Shaping an antibody against a FeoA-like domain

The antibody Fv covered a largely hydrophobic surface of its target, a ferrous iron transporter FeoA-like domain-containing protein. This surface joined the N-terminal segment and its short helix to a later helix, the last strand and neighboring loops.

Target sequence: MIPLAFLPDGAKGIVRGIAGGYGVRRRLYELGFVEGTEVIVVRNMGAGPLIVSVYGSRLALGRGVAMKVLVEVGS

Starting antibody: VH: EVQLVESGGGLIQPGGSLRLSCSASEFSLSNYFMTWVRQAPGKGLEWVSIISPSGDTLYADSVKGRFSISRDDSRNTLYLQMNSLRAEDTAVYYCARLLLRLARGLASLTFDIWGQGTMVTVSS VL: QSALTQPPSASGSPGQSVTISCTGTRSDVSAYLFVSWYQQHPGKAPKLIISEEDIRPSGVPARFSGSKSGNRASLTVSGLQTEDEADYYCSSYDSEELELVFGTGTKVTVL

Predicted starting complex, target first:
């Protein structure tokens, strides 16, 4: 597993865990980042937010949050 | 031809600060994960810090809050700012390029290019 | 203290094979991700010799090979030569601690 923030544009990650305290995990769970969720990196460029697709919807993640979502590379 | 050259090591007292530099040749370090690894005299390798192409950072627990990794893309140079130095920070510090590969549905992180190291001695 | 344990030493005569193990010490350590191997001669920087458990980078002699079974990775040096005398380290990512980890290191001696 590696941080979601490490994946390049177009890569697919499968959520396997959330690093951090209860508040971070609860918030990410409410956004749909639960075990087994497929996340596709739409844009990971420069210092800006990470843009992902989850359940077919795009959303922006702050870099600190994206470093706490732990993924396995999807097949 | 592809090279990393560290500099800035030296003798420093406990509690002091030091900034290490790592100059990259023949590749743009902003396109790669870059890392610092240290080795205390007679000991094994210890990972210190990483910076992603996007600027995300991670630190070993032993250095969190005291060390800061950064880069200057215009100078193609990686830095390690070391504050509140302790005797146990005495080591050769290597910079290295970390290659991320996505293969067989998995990710790998490997240290593919290493510099020669710069020695930091923390002693009263 | 390292999450990856290696034997401290290994030895062989020229032409023999030496195998070095790298074992995860915690079930939560990502030793089951890709393990890479590094060779370090005295006074020199480490050099990548095996990537992704069993992939040999260009320029690394074919006598170096890697394998993995469960939480145990292995480096084999066949046809041992005097220049293979060095320290060898495995490495992997620890997803629980969010750290890159090196094994404890193995000194290979050619007799």
């Amino acid at each position: 597993m590696i941080p979601l923030a490490f994946l390049p544009d177009g890569a697919k990650g499968i959520v396997r865990g959330i690093a951090g305290g209860y508040g971070v995990r609860r918030r990410l769970y409410e956004l749909g980042f639960v075990e087994g969720t497929e996340v596709i990196v739409v844009r990971n460029m420069g210092a800006g937010p990470l843009i992902v697709s989850v359940y077919g919807s795009r959303l922006a993640l702050g870099r600190g949050v994206a470093m706490k979502v732990l993924v396995e590379v999807g097949s | 031809e592809v090279q990393l050259v560290e500099s800035g090591g030296g003798l420093i007292q406990p509690g002091g600060s030091l900034r290490l530099s790592c100059s990259a040749s023949e590749f743009s370090l902003s396109n790669y994960f870059m890392t610092w690894v240290r080795q205390a005299p007679g000991k094994g390798l210890e990972w210190v810090s990483i910076i992603s192409p996007s600027g995300d950072t991670l630190y070993a627990d032993s250095v969190k809050g005291r060390f800061s990794i950064s880069r200057d893309d215009s100078r193609n140079t990686l830095y390690l700012q070391m504050n509140s130095l302790r005797a146990e920070d005495t080591a050769v510090y290597y910079c290295a390029r970390l290659l991320l590969r996505l293969a067989r549905g998995l990710a790998s992180l490997t240290f593919d290019i290493w510099g020669q190291g710069t020695m930091v001695t923390v002693s009263s | 203290q390292s999450a990856l344990t290696q034997p401290p030493s290994a030895s062989g005569s020229p032409g023999q094979s030496v195998t070095i193990s790298c074992t995860g010490t915690r079930s939560d350590v990502s030793a089951y991700l890709f393990v890479s191997w590094y060779q370090q001669h005295p006074g020199k920087a480490p050099k990548l010799i095996i990537s992704e458990e069993d992939i040999r980078p260009s320029g690394v002699p074919a006598r170096f090979s890697g394998s993995k079974s469960g939480n145990r990775a292995s480096l084999t040096v066949s046809g041992l030569q005097t220049e293979d005398e060095a320290d060898y380290y495995c490495s992997s990512y620890d997803s629980e601690e969010l750290e890159l980890v090196f094994g404890t290191g193995t000194k290979v001696t050619v007799l």

All structures and all shifts in binding were computed, and none was checked by measurement. Binder residues carry VH or VL and are numbered sequentially along each chain; residues without a prefix belong to the target.

The first mutant combined VH S52->A and VH L102->K. The serine lay against F6, and the leucine against L7, P8 and V73. Carrying both, the binder was predicted to bind far worse than the starting design. It could not be placed reliably on the target. A charge on that nonpolar patch was plausibly costly, but neither change was tested alone.

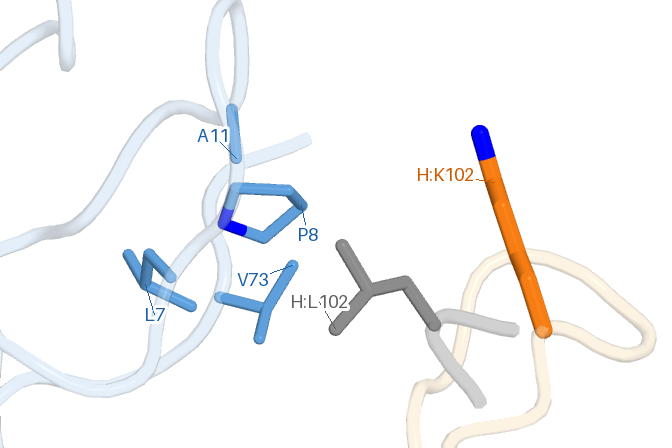
VH L102->K laid onto the earlier pose near L7, P8 and V73, with the old side chain gray, the new one orange and target residues blue. In every panel, a dashed line is a polar contact in that particular model; the text follows the consensus of the predictions, so the two can differ.

VH L58->V and VL S95->Q replaced a leucine touching F6 and M67 and a serine touching M1. The computed verdict was detrimental. No trustworthy structure emerged, leaving the cause and each change's share unknown.

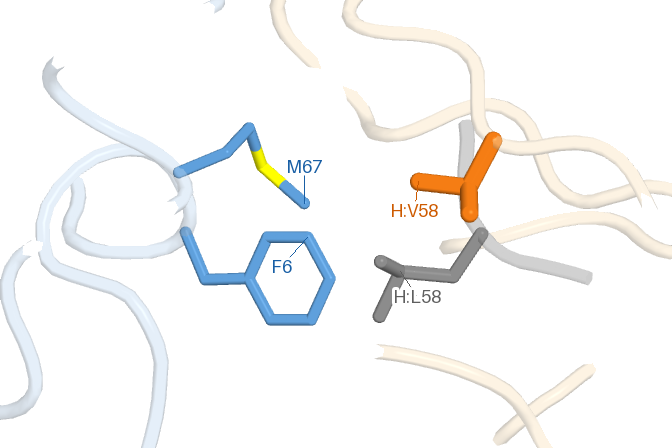
VH L58->V beside F6 and M67.

VH L58->I revisited that leucine, together with VH A107->Q, where alanine rested on I2. Following these changes, the complex was predicted to be much less stable. Its geometry was uncertain; altered branching or the larger glutamine could have spoiled the fit.

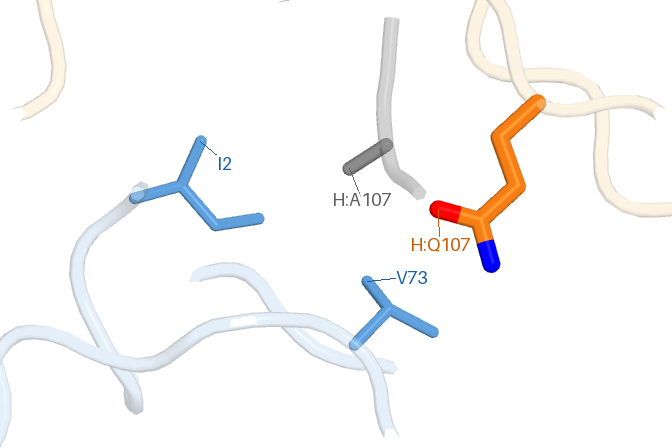
VH A107->Q laid onto the earlier pose near I2 and V73.

VH L100->V shortened a CDR-H3 residue that only grazed F6 and P8. The change sharply decreased predicted affinity and left no dependable binding model. Such faint contacts did not explain the loss; perhaps the leucine supported the loop's shape.

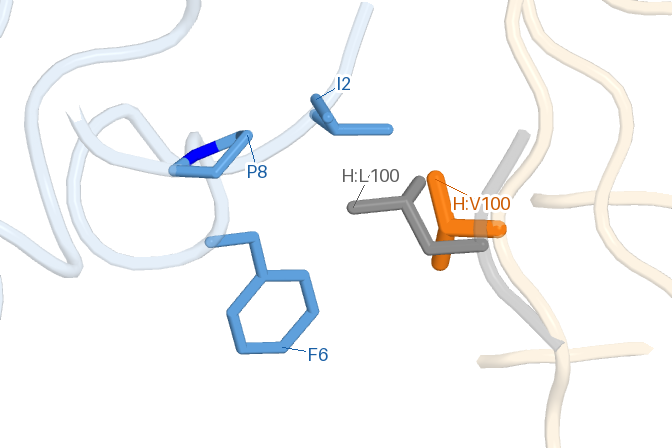
VH L100->V laid onto the earlier pose near I2, F6 and P8.

VH A107->G removed the methyl group that met I2. With glycine, the modelled complex seemed far more loosely bound, and its arrangement was unresolved. Lost packing or a more flexible loop may have been responsible.

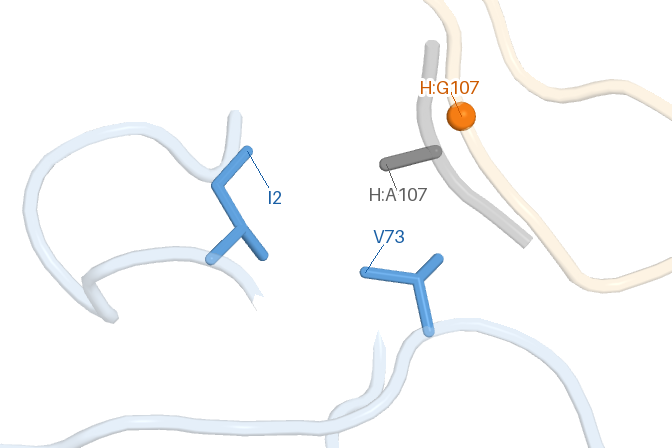
VH A107->G beside I2 and V73.

VH L109->F altered a CDR-H3 residue with no lasting target contact. The prediction flagged it as much tighter than the start. The ring reached I2 and F6, probably extending the hydrophobic interface. VH S54 and VL S95 gained hydrogen bonds to the backbones of G46 and M1, respectively, while VL Y93 lost contact with I2. This became the best design so far.

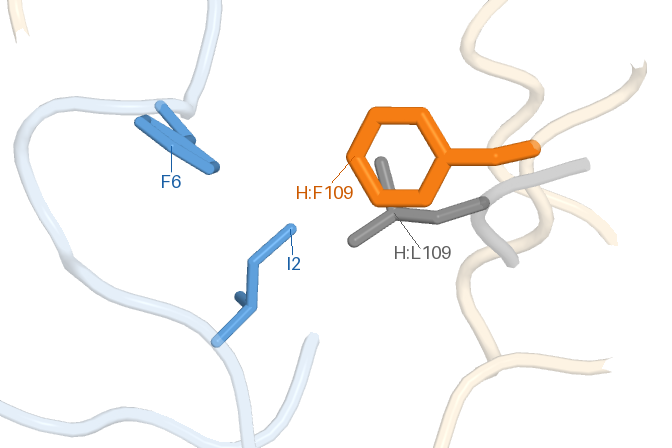
VH L109->F beside I2 and F6.

VH F33->Y added a hydroxyl to a CDR-H1 ring lying against F6. Carrying it, the binder was expected to bind worse than the best design so far. Tyrosine kept that contact and hydrogen-bonded to the F6 backbone, and other contacts formed nearby. However, VH F109 lost F6, and VH S54 traded its bonds to N44 and G46 for one to R63. The extra bulk apparently disturbed its neighbors.

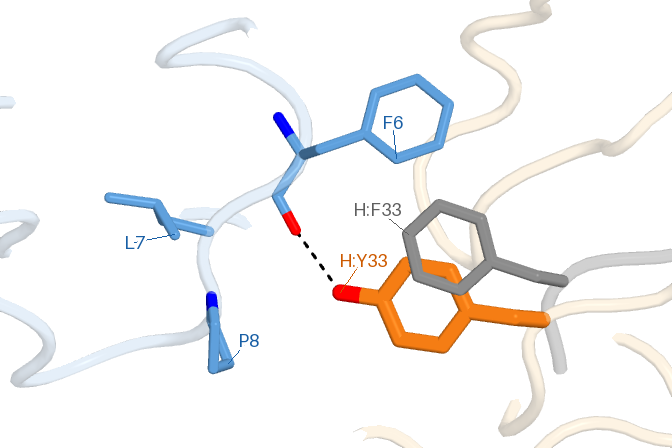
VH F33->Y beside F6, L7 and P8.

VH D56->N neutralized a CDR-H2 aspartate that formed a salt bridge with R63 and touched M67. This mutant was computed to be detrimental. Asparagine touched F6 and M67 and hydrogen-bonded to the R63 backbone, but these contacts probably could not replace the charge pair.

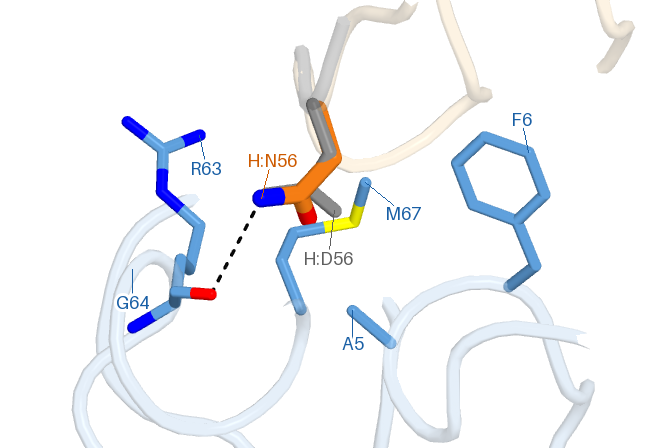
VH D56->N beside F6, R63 and M67.

VH S54->G removed a CDR-H2 serine that hydrogen-bonded to N44 and the G46 backbone. Following the change, the complex was predicted to be more stable. Glycine instead bonded to R63 through its own backbone, suggesting that a smaller, more flexible residue let the loop settle against the target. It joined VH F109 in the best design so far.

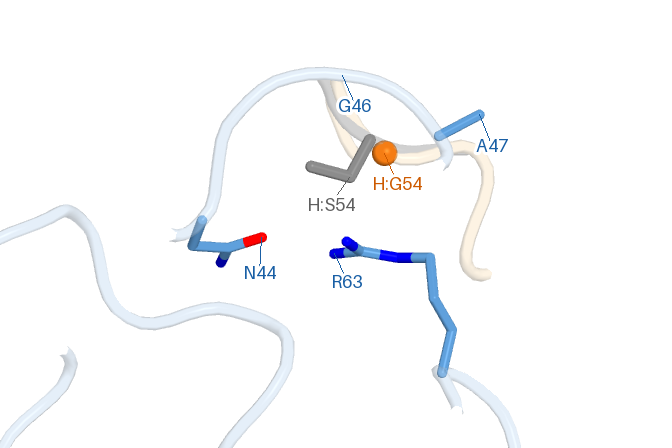
VH S54->G beside N44, G46 and R63.

VH L58->F put a ring where leucine met F6 and M67. It greatly decreased computed affinity relative to the best design so far. No reliable placement was found, so crowding by the ring remained only a plausible explanation.

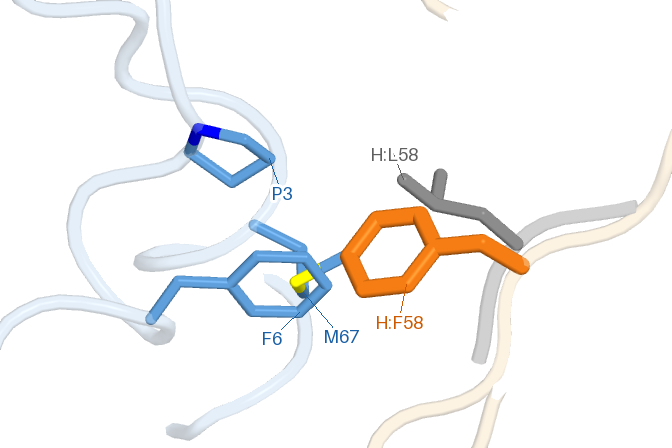
VH L58->F laid onto the earlier pose near P3, F6 and M67.

VH L58->Q offered the same two target residues a polar side chain. With it, the modelled complex seemed much more loosely bound. Glutamine still touched both, but VL Y93 and VL S95 lost hydrogen bonds to the M1 backbone. Burying an amide against nonpolar groups probably cost more than the contact returned.

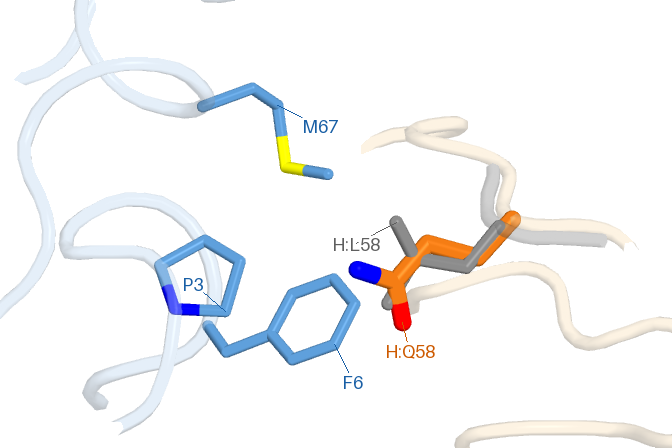
VH L58->Q beside P3, F6 and M67.

VH G105->E came with VL Y93->M. The glycine brushed E72 and V73, and the tyrosine hydrogen-bonded to the M1 backbone. The prediction marked the pair as far looser than the best design so far. Glutamate reached G74 and S75, methionine met I2 without the hydrogen bond, and VH L102 lost L7. Either the lost contacts or a negative charge near E72 could have mattered; the changes were not separated.

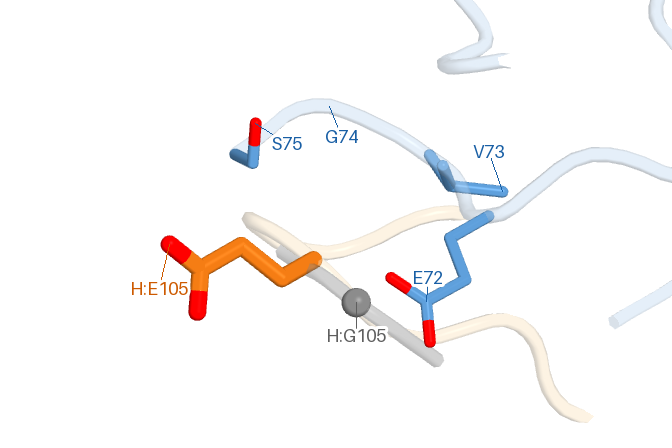
VH G105->E beside E72, V73, G74 and S75.

VH D56->Q replaced the aspartate at R63 and M67 with a longer, neutral residue. Carrying it, the binder was predicted to bind far worse. Glutamine touched both but made no salt bridge, while VH G54 lost its bond to R63 and VH F109 lost F6. As with asparagine, the missing charge was the likely cause, perhaps compounded by length.

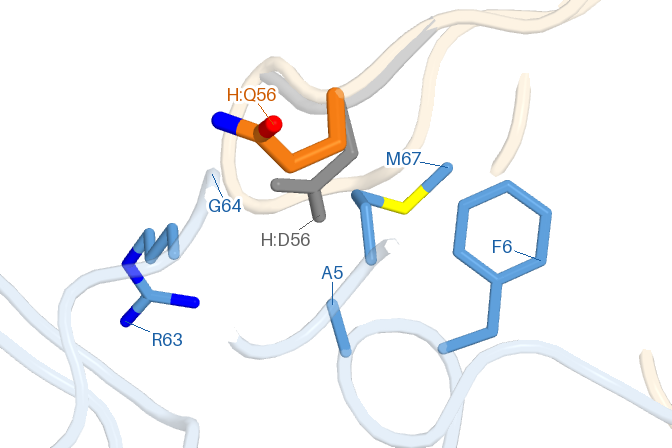
VH D56->Q beside F6, R63 and M67.

VH F33->W enlarged the ring next to F6. The computed verdict was strongly detrimental. Tryptophan still met F6, but VH S52 no longer did. Together with tyrosine, this suggested little room for anything larger than phenylalanine.

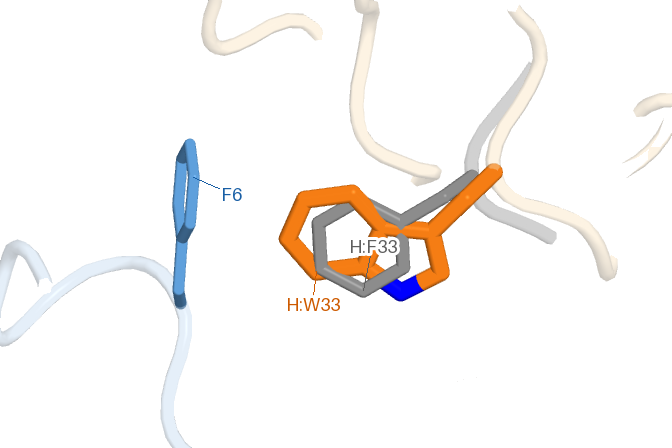
VH F33->W beside F6.

VH G54->T added a branched side chain where the glycine backbone bonded to R63. Afterward, the complex was predicted to be far less stable. Threonine touched N44, M45, G46 and R63 and hydrogen-bonded to R63, so the contacts alone did not explain the loss. With glycine ahead of serine and threonine, the loop seemed to prefer a small, unconstrained residue.

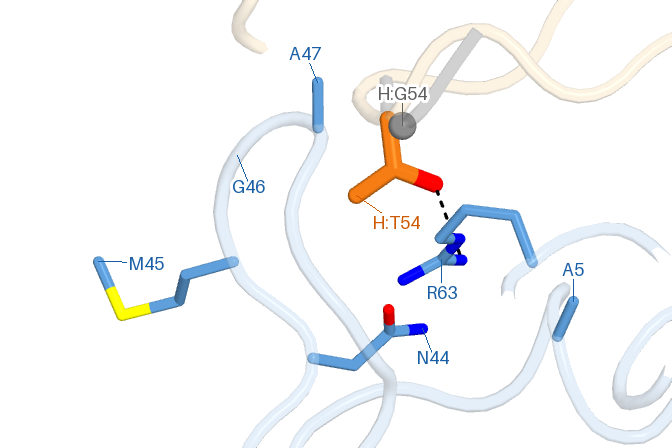
VH G54->T beside N44, M45, G46 and R63.

VL A31->R and VL Y93->W replaced a CDR-L1 alanine without persistent target contact and the CDR-L3 tyrosine bonded to the M1 backbone. Together they increased predicted affinity over the best design so far, and both were kept. Tryptophan preserved the hydrogen bond, and arginine found no regular partner. The contacts did not explain the gain, and neither change could be credited alone.

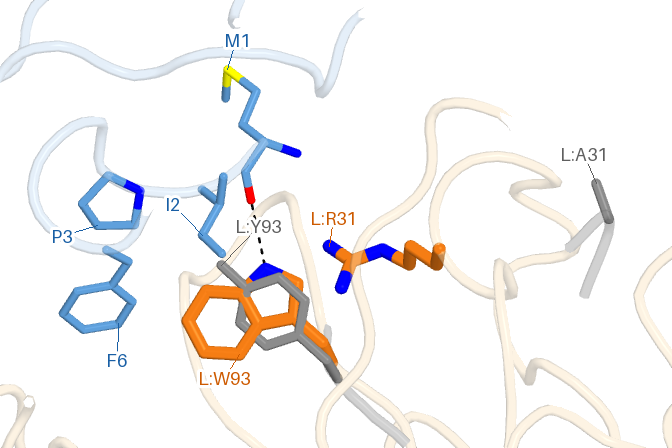
VL Y93->W and VL A31->R, shown with M1, I2, P3 and F6.

The overall best design carried VH L109->F, VH S54->G, VL A31->R and VL Y93->W. It was predicted to bind far better than the start, with a confidently modelled interface.

Final antibody: VH: EVQLVESGGGLIQPGGSLRLSCSASEFSLSNYFMTWVRQAPGKGLEWVSIISPGGDTLYADSVKGRFSISRDDSRNTLYLQMNSLRAEDTAVYYCARLLLRLARGLASFTFDIWGQGTMVTVSS VL: QSALTQPPSASGSPGQSVTISCTGTRSDVSRYLFVSWYQQHPGKAPKLIISEEDIRPSGVPARFSGSKSGNRASLTVSGLQTEDEADYYCSSWDSEELELVFGTGTKVTVL

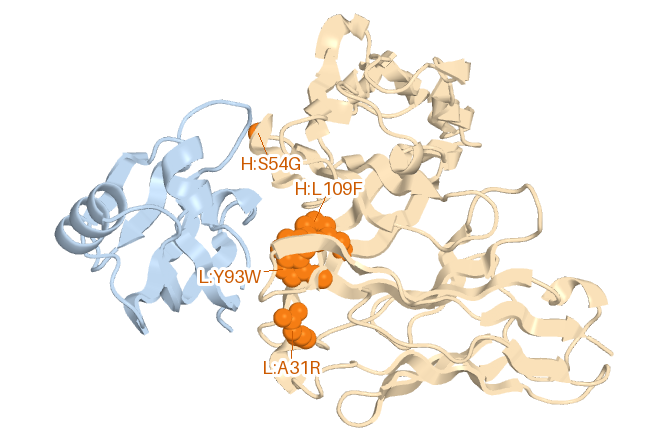
The whole final complex, with the target pale blue, the binder pale orange and side chains that differ from the start as orange spheres.

The predictions favored a close, mostly nonpolar enclosure of F6: phenylalanine at VH 33 and VH 109 and leucine at VH 58, with VH S52 alongside. At R63 they favored a negatively charged aspartate at VH 56 and a backbone hydrogen bond from glycine at VH 54. Hydrophobic contacts continued through VH L102 on L7, P8 and V73, VH A107 on I2 and VL L98 on L70. VL S95 and VL W93, the latter tested only with VL R31, supplied hydrogen bonds to the M1 backbone. The predictions disfavored larger rings at VH 33, a ring or amide at VH 58, neutral amides at VH 56, threonine at VH 54, and trimming VH L100 or VH A107.